Interviewer: What is the target, and where does the binder sit?

Designer: It is a DUF433 domain-containing protein from Nitrobacteraceae. An 84-residue minibinder lies across a site made of helices and neighboring loops. All structures and binding outcomes here come from computation, not measurement.

Interviewer: The target sequence is MSDLLTRITIDPDVLHGRPCIRGLRISVADILGQLSAGASRDDILRDYPYLENADIDAALAFAAKQADHPVIAA

The starting binder is SLSAEAVFDDIEFLARMLQGRSLRRQRLALRQLAYRYDDDAEVEVEEDGDRIRRVRFRAGSSTLTVEVEPLDDGGLRLTHRFEQ

Structure prediction before any mutation:
């Protein structure tokens, strides 16, 4: 599991620090956007052949971790 | 920045991505492609009904305009112009 999240890179010189996949100019948001638009894993891997299943898993894991916090402060 | 080689490779990618996918997926792919030019690159999409007819990528002072024309065989003709 920790090995999975090492695929997520945050570099201020790449897409203004957006979380990306292995230093590539494809972000977690790009992967989530395709999924939310109805793309399957196989669709994404076909369309972006430099990605791997573990990259999609990493994007999902990162998003889950980011969403797992309070949004409303008292 | 835009270059002749980058434009050529991007046109082949566009020809694949602008077919057989929902417009929502196509627009997302176009935004991801714009980032290859610049972190602040912008993309404008013009639609004709339920298809994309023109895409304009802006990066700095440079603009790449791609016109998208459906062919009778179900493929696409992409033509482009680069302006600075």
């Amino acid at each position: 599991m920790s090995d999975l999240l090492t695929r997520i890179t945050i570099d201020p010189d790449v897409l203004h620090g957006r979380p990306c996949i292995r230093g590539l100019r494809i972000s977690v948001a790009d992967i989530l956007g395709q999924l939310s638009a109805g793309a399957s894993r196989d669709d994404i891997l076909r369309d972006y052949p430099y990605l791997e299943n573990a990259d999609i898993d990493a994007a999902l894991a990162f998003a889950a971790k980011q969403a797992d916090h309070p949004v409303i402060a008292a | 920045s835009l270059s002749a080689e980058a434009v050529f490779d991007d046109i082949e990618f566009l020809a694949r991505m602008l077919q057989g996918r929902s417009l929502r997926r196509q627009r997302l792919a176009l935004r991801q492609l714009a980032y290859r030019y610049d972190d602040d690159a912008e993309v404008e999409v013009e639609e004709d009904g339920d298809r994309i007819r023109r895409v304009r990528f802006r990066a700095g002072s440079s603009t790449l305009t791609v016109e998208v024309e459906p062919l009778d065989d179900g493929g696409l003709r992409l033509t482009h112009r680069f302006e600075q």

How do they meet?

Designer: From the binder's first helix, Phe13 rests on target Tyr48 and Met17 on target Asp47, which also forms salt bridges with binder Arg21 and Arg25. The second helix runs from target Ser36 and Ala37 toward Leu15. Beyond it, binder loop residues Asp39 and Asp40 meet target His16. Both chains have an Arg25.

Interviewer: The first round tries R24E and D40E. What happens?

Designer: The modelled interaction gets much weaker. Binder Arg24, in the second helix, hydrogen-bonds to target Ser36 and touches Ala37, while binder Asp40 hydrogen-bonds to target His16. Reversing one charge and lengthening the other side chain may disturb both ends of the interface. The variant has no reliable placement, so its contacts are unknown.

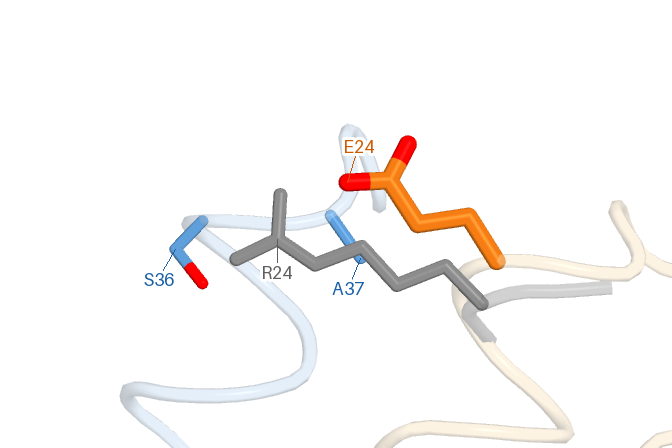
R24E near target Ser36 and Ala37, with the old side chain gray, the new one orange and target residues blue. Here and below, any dashes link polar atoms that lie close in one sampled model; the text goes by what most predictions agree on, which may be fewer bonds.

Interviewer: What about D39T with D40E?

Designer: That pair is computed to be strongly unfavorable. Binder Asp39 hydrogen-bonds to the backbone of target Leu15 and forms a salt bridge with target Arg25. Threonine, neutral and branched, may suit neither role, though the binding geometry is uncertain and D40E could share the blame.

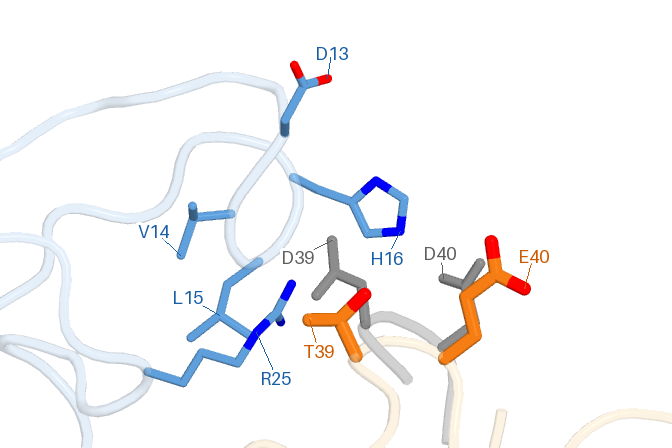
D39T and D40E laid onto the earlier pose, beside target Leu15, His16 and Arg25.

Interviewer: And Q32H with Y35R, in the second helix?

Designer: By the model, it is far less likely to bind. Binder Gln32 hydrogen-bonds to the backbone of target Arg25 and lies against Ile26 and Asp30, while binder Tyr35 covers target Leu15. Without a dependable new arrangement, the effects of histidine's ring and arginine's charge cannot be separated.

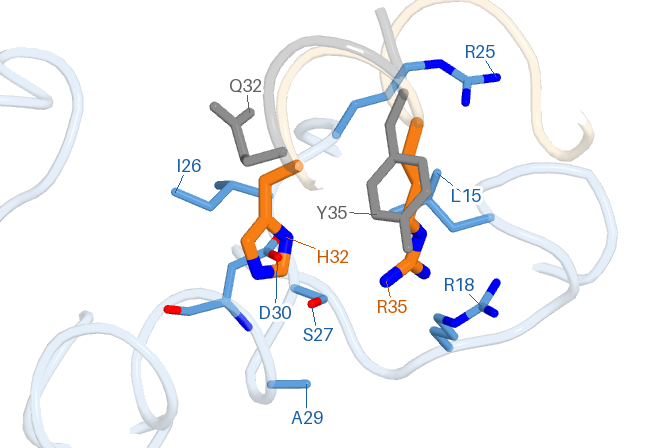
Q32H and Y35R laid onto the earlier pose, near target Leu15, Arg18, Arg25 and Asp30.

Interviewer: How do R24Q, D39G and D40N fare?

Designer: They are predicted to be very harmful. The original side chains reach target Ser36, Arg25 and His16, respectively. All lose their charge, and glycine may also loosen the loop. The model cannot place this variant with confidence.

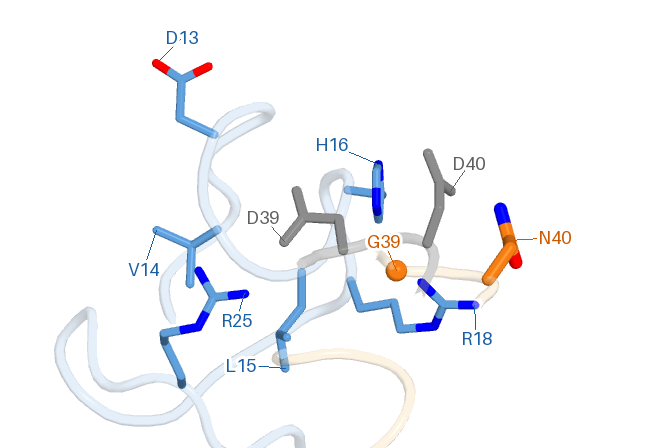
D39G and D40N beside target Leu15, His16 and Arg25.

Interviewer: Suppose Q32H comes with R36Q?

Designer: Predicted binding is much weaker, with no settled pose. Binder Arg36, in the second helix, has no consistent target contact to lose. Disturbing Gln32's bond to the target backbone is a possible cause, but the contacts leave this unresolved.

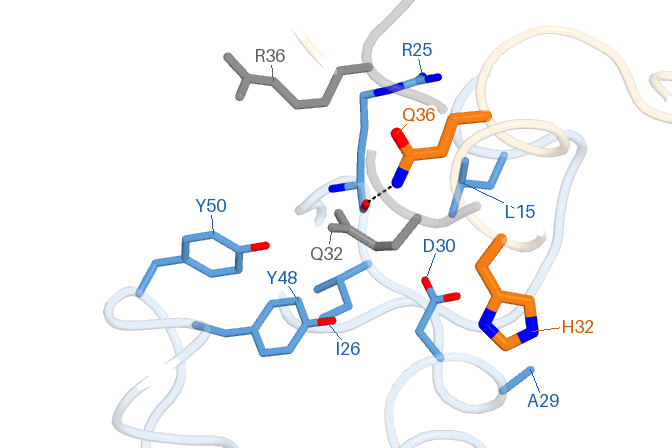
Q32H and R36Q near target Arg25, Ile26, Tyr48 and Tyr50.

Interviewer: What do R25A, D39N and D40E do?

Designer: They greatly weaken the modelled interaction. Binder Arg25 hydrogen-bonds to target Gln34, lies along Ala37 and Ala39, and pairs with Asp47. Alanine has neither that reach nor that charge. The loop substitutions may contribute too, as no trustworthy complex emerges.

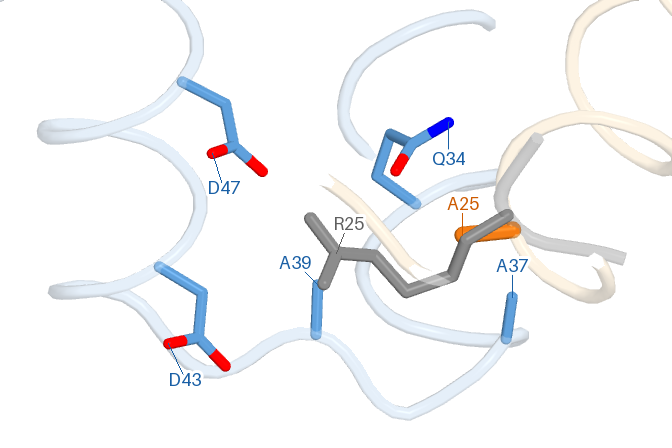
R25A near target Gln34, Ala37 and Asp47.

Interviewer: And F13P, R25E and D39L?

Designer: The combination is computed to be highly unfavorable. Proline removes the ring against target Tyr48 and may distort the first helix. Glutamate puts a negative charge where target Asp47 had a positive partner, and leucine cannot pair with target Arg25. Each is only a plausible cause, since the placement is uncertain.

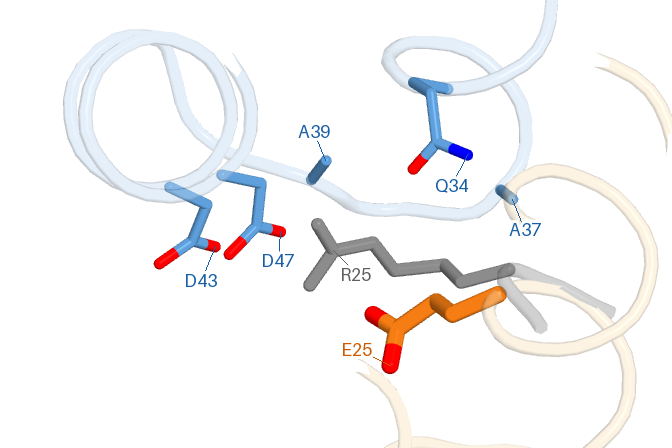
R25E laid onto the earlier pose, near target Gln34, Asp43 and Asp47.

Interviewer: What comes of A29S with D39N?

Designer: It is predicted to be harmless, with essentially no change. Binder Ala29, in the second helix, only grazes target Gln34 and Tyr48, whereas serine hydrogen-bonds to both. Binder Asn39 trades the salt bridge to target Arg25 for a hydrogen bond and adds a bond to the backbone of target Asp13. However, binder Arg31 now approaches target Arg18, and repulsion may offset the gains. The pair is not kept.

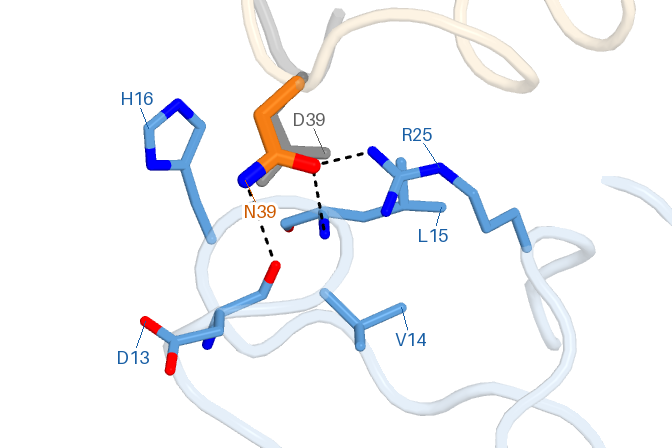
D39N beside target Asp13, Leu15, His16 and Arg25.

Interviewer: How about A29K and D40L?

Designer: That variant is much less likely to bind, by the model, and has no clear pose. Lysine may crowd the space by target Gln34 and Tyr48, while leucine's side chain cannot hydrogen-bond to target His16.

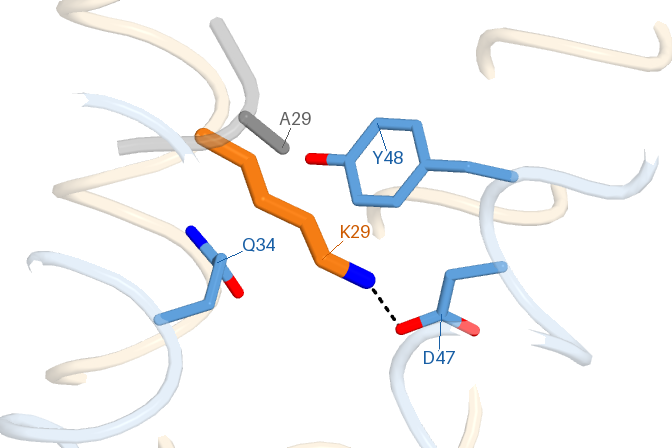
A29K near target Gln34, Asp47 and Tyr48.

Interviewer: And Y35E with D39S?

Designer: The computed interaction weakens sharply. Both original residues rest against target Leu15. Glutamate offers it less nonpolar surface, and serine gives up the salt bridge to target Arg25, which may explain why no convincing complex appears.

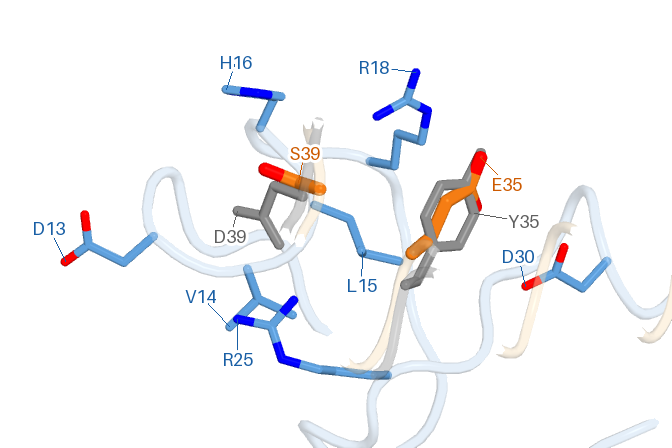
D39S and Y35E laid onto the earlier pose, near target Leu15, His16 and Arg25.

Interviewer: What follows from R21Q, R24N and Y35N?

Designer: A large loss in predicted binding. Binder position 21, in a loop, loses the charge that pairs with target Asp47, and the short asparagines may not reach target Ser36 and Leu15. The new geometry is too doubtful to tell.

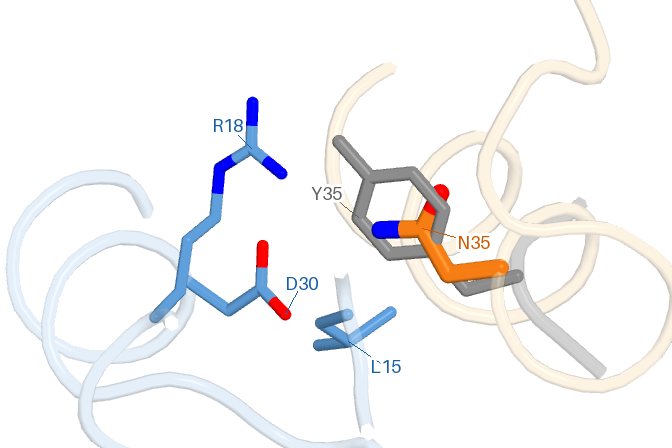
Y35N near target Leu15, Arg18 and Asp30.

Interviewer: What of R25M, A29S and D39W?

Designer: Together they are predicted to be very harmful, leaving no reliable pose. Methionine cannot reproduce arginine's polar contacts with target Gln34 and Asp47, and tryptophan may be too bulky beside target Leu15 and His16. A29S, tolerated earlier, is a less likely culprit. The starting binder remains the best design so far.

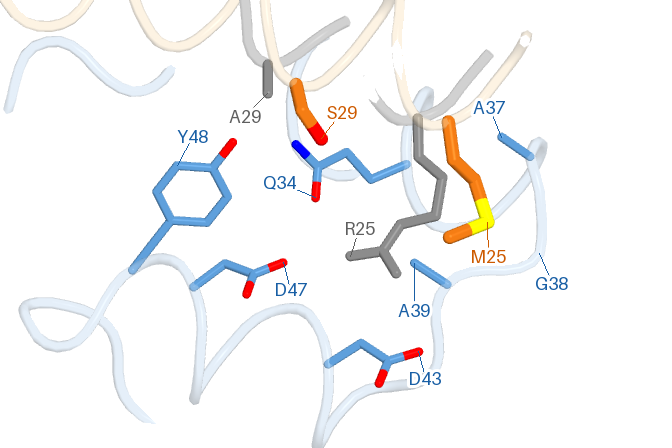
R25M and A29S near target Gln34, Asp47 and Tyr48.

Interviewer: What about Q32H, R36Q and D39N?

Designer: The modelled interaction gets stronger, and all three carry forward. Binder His32 keeps the bond to target Arg25's backbone and the contact with Ile26, leaves Asp30, and now touches Tyr48 and hydrogen-bonds to Tyr50. Binder Gln36 gains hydrogen bonds with target Arg25. Binder Asn39, whose amide can donate hydrogen bonds as aspartate's carboxylate cannot, engages the backbone at target Asp13 as well as Leu15.

Only D39N separates this from the unfavorable Q32H and R36Q pair, yet it brings no net gain alongside A29S. Its value seems to depend on its neighbors.

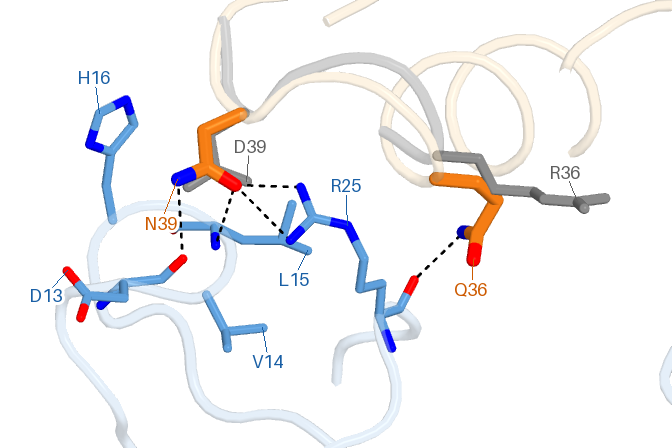
D39N and R36Q beside target Asp13, Leu15 and Arg25.

Interviewer: On that design, what do A29S and Y35R do?

Designer: They are computed to be favorable, and both join the best design so far. Binder Ser29 again turns a glancing contact into hydrogen bonds with target Gln34 and Tyr48. Binder Arg35 preserves tyrosine's contact with target Leu15, and its backbone still bonds to target Arg25, although its charge sits near target Arg18. Serine offers the more obvious explanation, but neither substitution is tested alone.

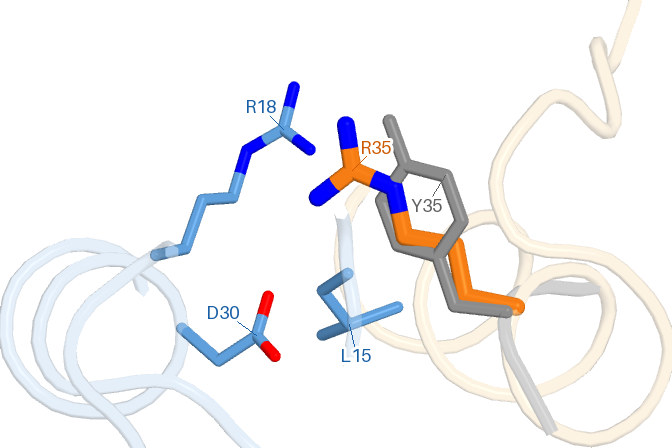
Y35R near target Leu15, Arg18 and Asp30.

Interviewer: And L28A with R35Y?

Designer: Binding becomes far less likely, by the model, so neither stays. Binder Leu28, in the second helix, lies against target Gly33 and Gln34, whereas alanine just brushes Gln34. Hydrogen bonds also disappear between binder Arg24 and the side chain of target Ser36, and between binder His32 and the target backbone. Tyrosine keeps the contact with target Leu15 and is tolerated in earlier designs, so lost leucine packing is the likelier cause.

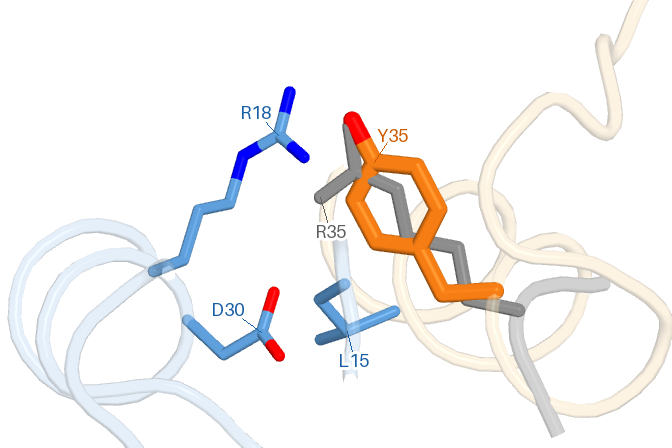
R35Y near target Leu15, Arg18 and Asp30.

Interviewer: How does H32Y with D38H turn out?

Designer: It is computed to be strongly unfavorable and is dropped. Tyrosine still touches target Ile26 and Tyr48 but loses histidine's hydrogen bonds to target Arg25 and Tyr50. Binder Ser29 loses its bond to target Tyr48, and binder Arg31 loses a salt bridge it has acquired with target Asp30. A new bridge from binder Arg25 to target Asp43 apparently cannot compensate. Binder loop position 38 only skims target Arg25 either way, so the larger ring at 32 may be what shifts the fit.

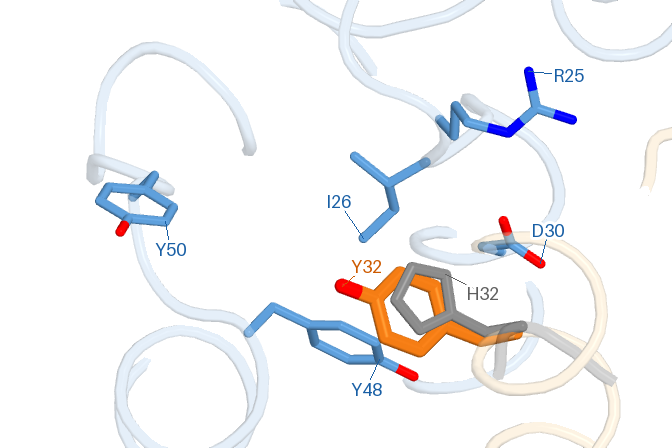
H32Y near target Arg25, Ile26, Tyr48 and Tyr50.

Interviewer: What happens with S62A and L76V?

Designer: The pair is predicted to be helpful and is kept. These positions lie in the binder's third and fourth strands, and neither has a lasting target contact before or after. The contacts do not explain the gain.

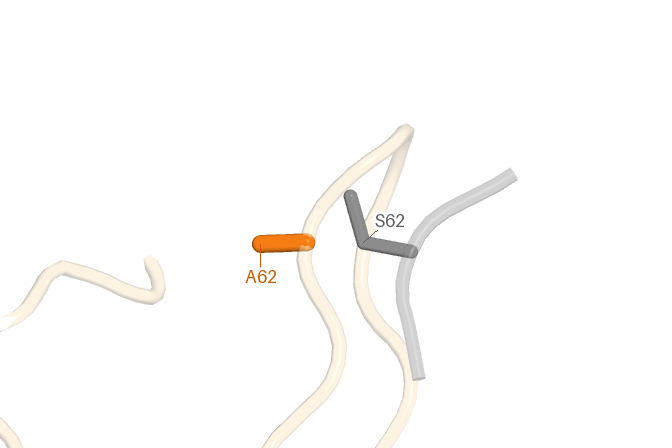
S62A, with no target residue close enough to be drawn.

Interviewer: Which design is best overall?

Designer: The one carrying A29S, Q32H, Y35R, R36Q, D39N, S62A and L76V. Its modelled interaction is much stronger than the starting binder's, and its interface is predicted with confidence.

Its sequence is SLSAEAVFDDIEFLARMLQGRSLRRQRLSLRHLARQYDNDAEVEVEEDGDRIRRVRFRAGSATLTVEVEPLDDGGVRLTHRFEQ

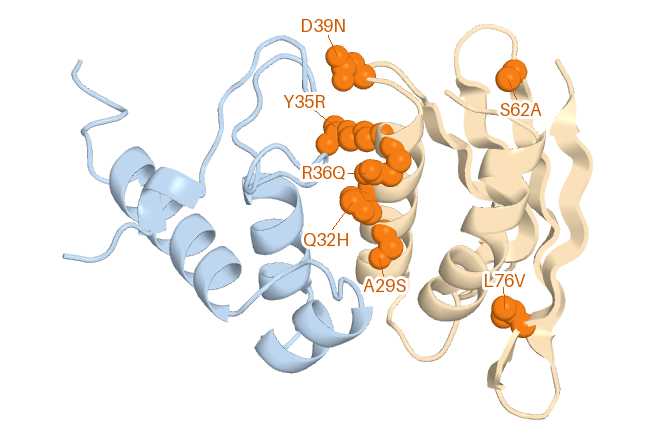
The final complex, with the target pale blue, the binder pale orange and side chains that differ from the start as orange spheres.

Interviewer: So what does this target want from a binder?

Designer: The predictions favor an interface carried by the binder's second helix and adjoining loops. At one end, that means arginines at 21 and 25 for target Asp47, arginine at 24 for target Ser36, and leucine's bulk at 28 against target Gly33 and Gln34, supported by binder Phe13 and Met17.

Further along, they favor hydrogen-bonding groups of fitting size: serine at 29 for target Gln34 and Tyr48, histidine at 32 for target Arg25 and Tyr50, and glutamine at 36 together with asparagine at 39 for the target's loop backbones. Binder position 35 suits a side chain long enough to cover target Leu15, and binder Asp40 supplies a bond to target His16.

They disfavor variants that remove those arginines, shrink Leu28, put lysine at 29 or tyrosine at 32, replace Asp40, or stray from asparagine or aspartate at 39. Because the substitutions come in groups, these are predicted preferences for combinations, and less certain for any single residue.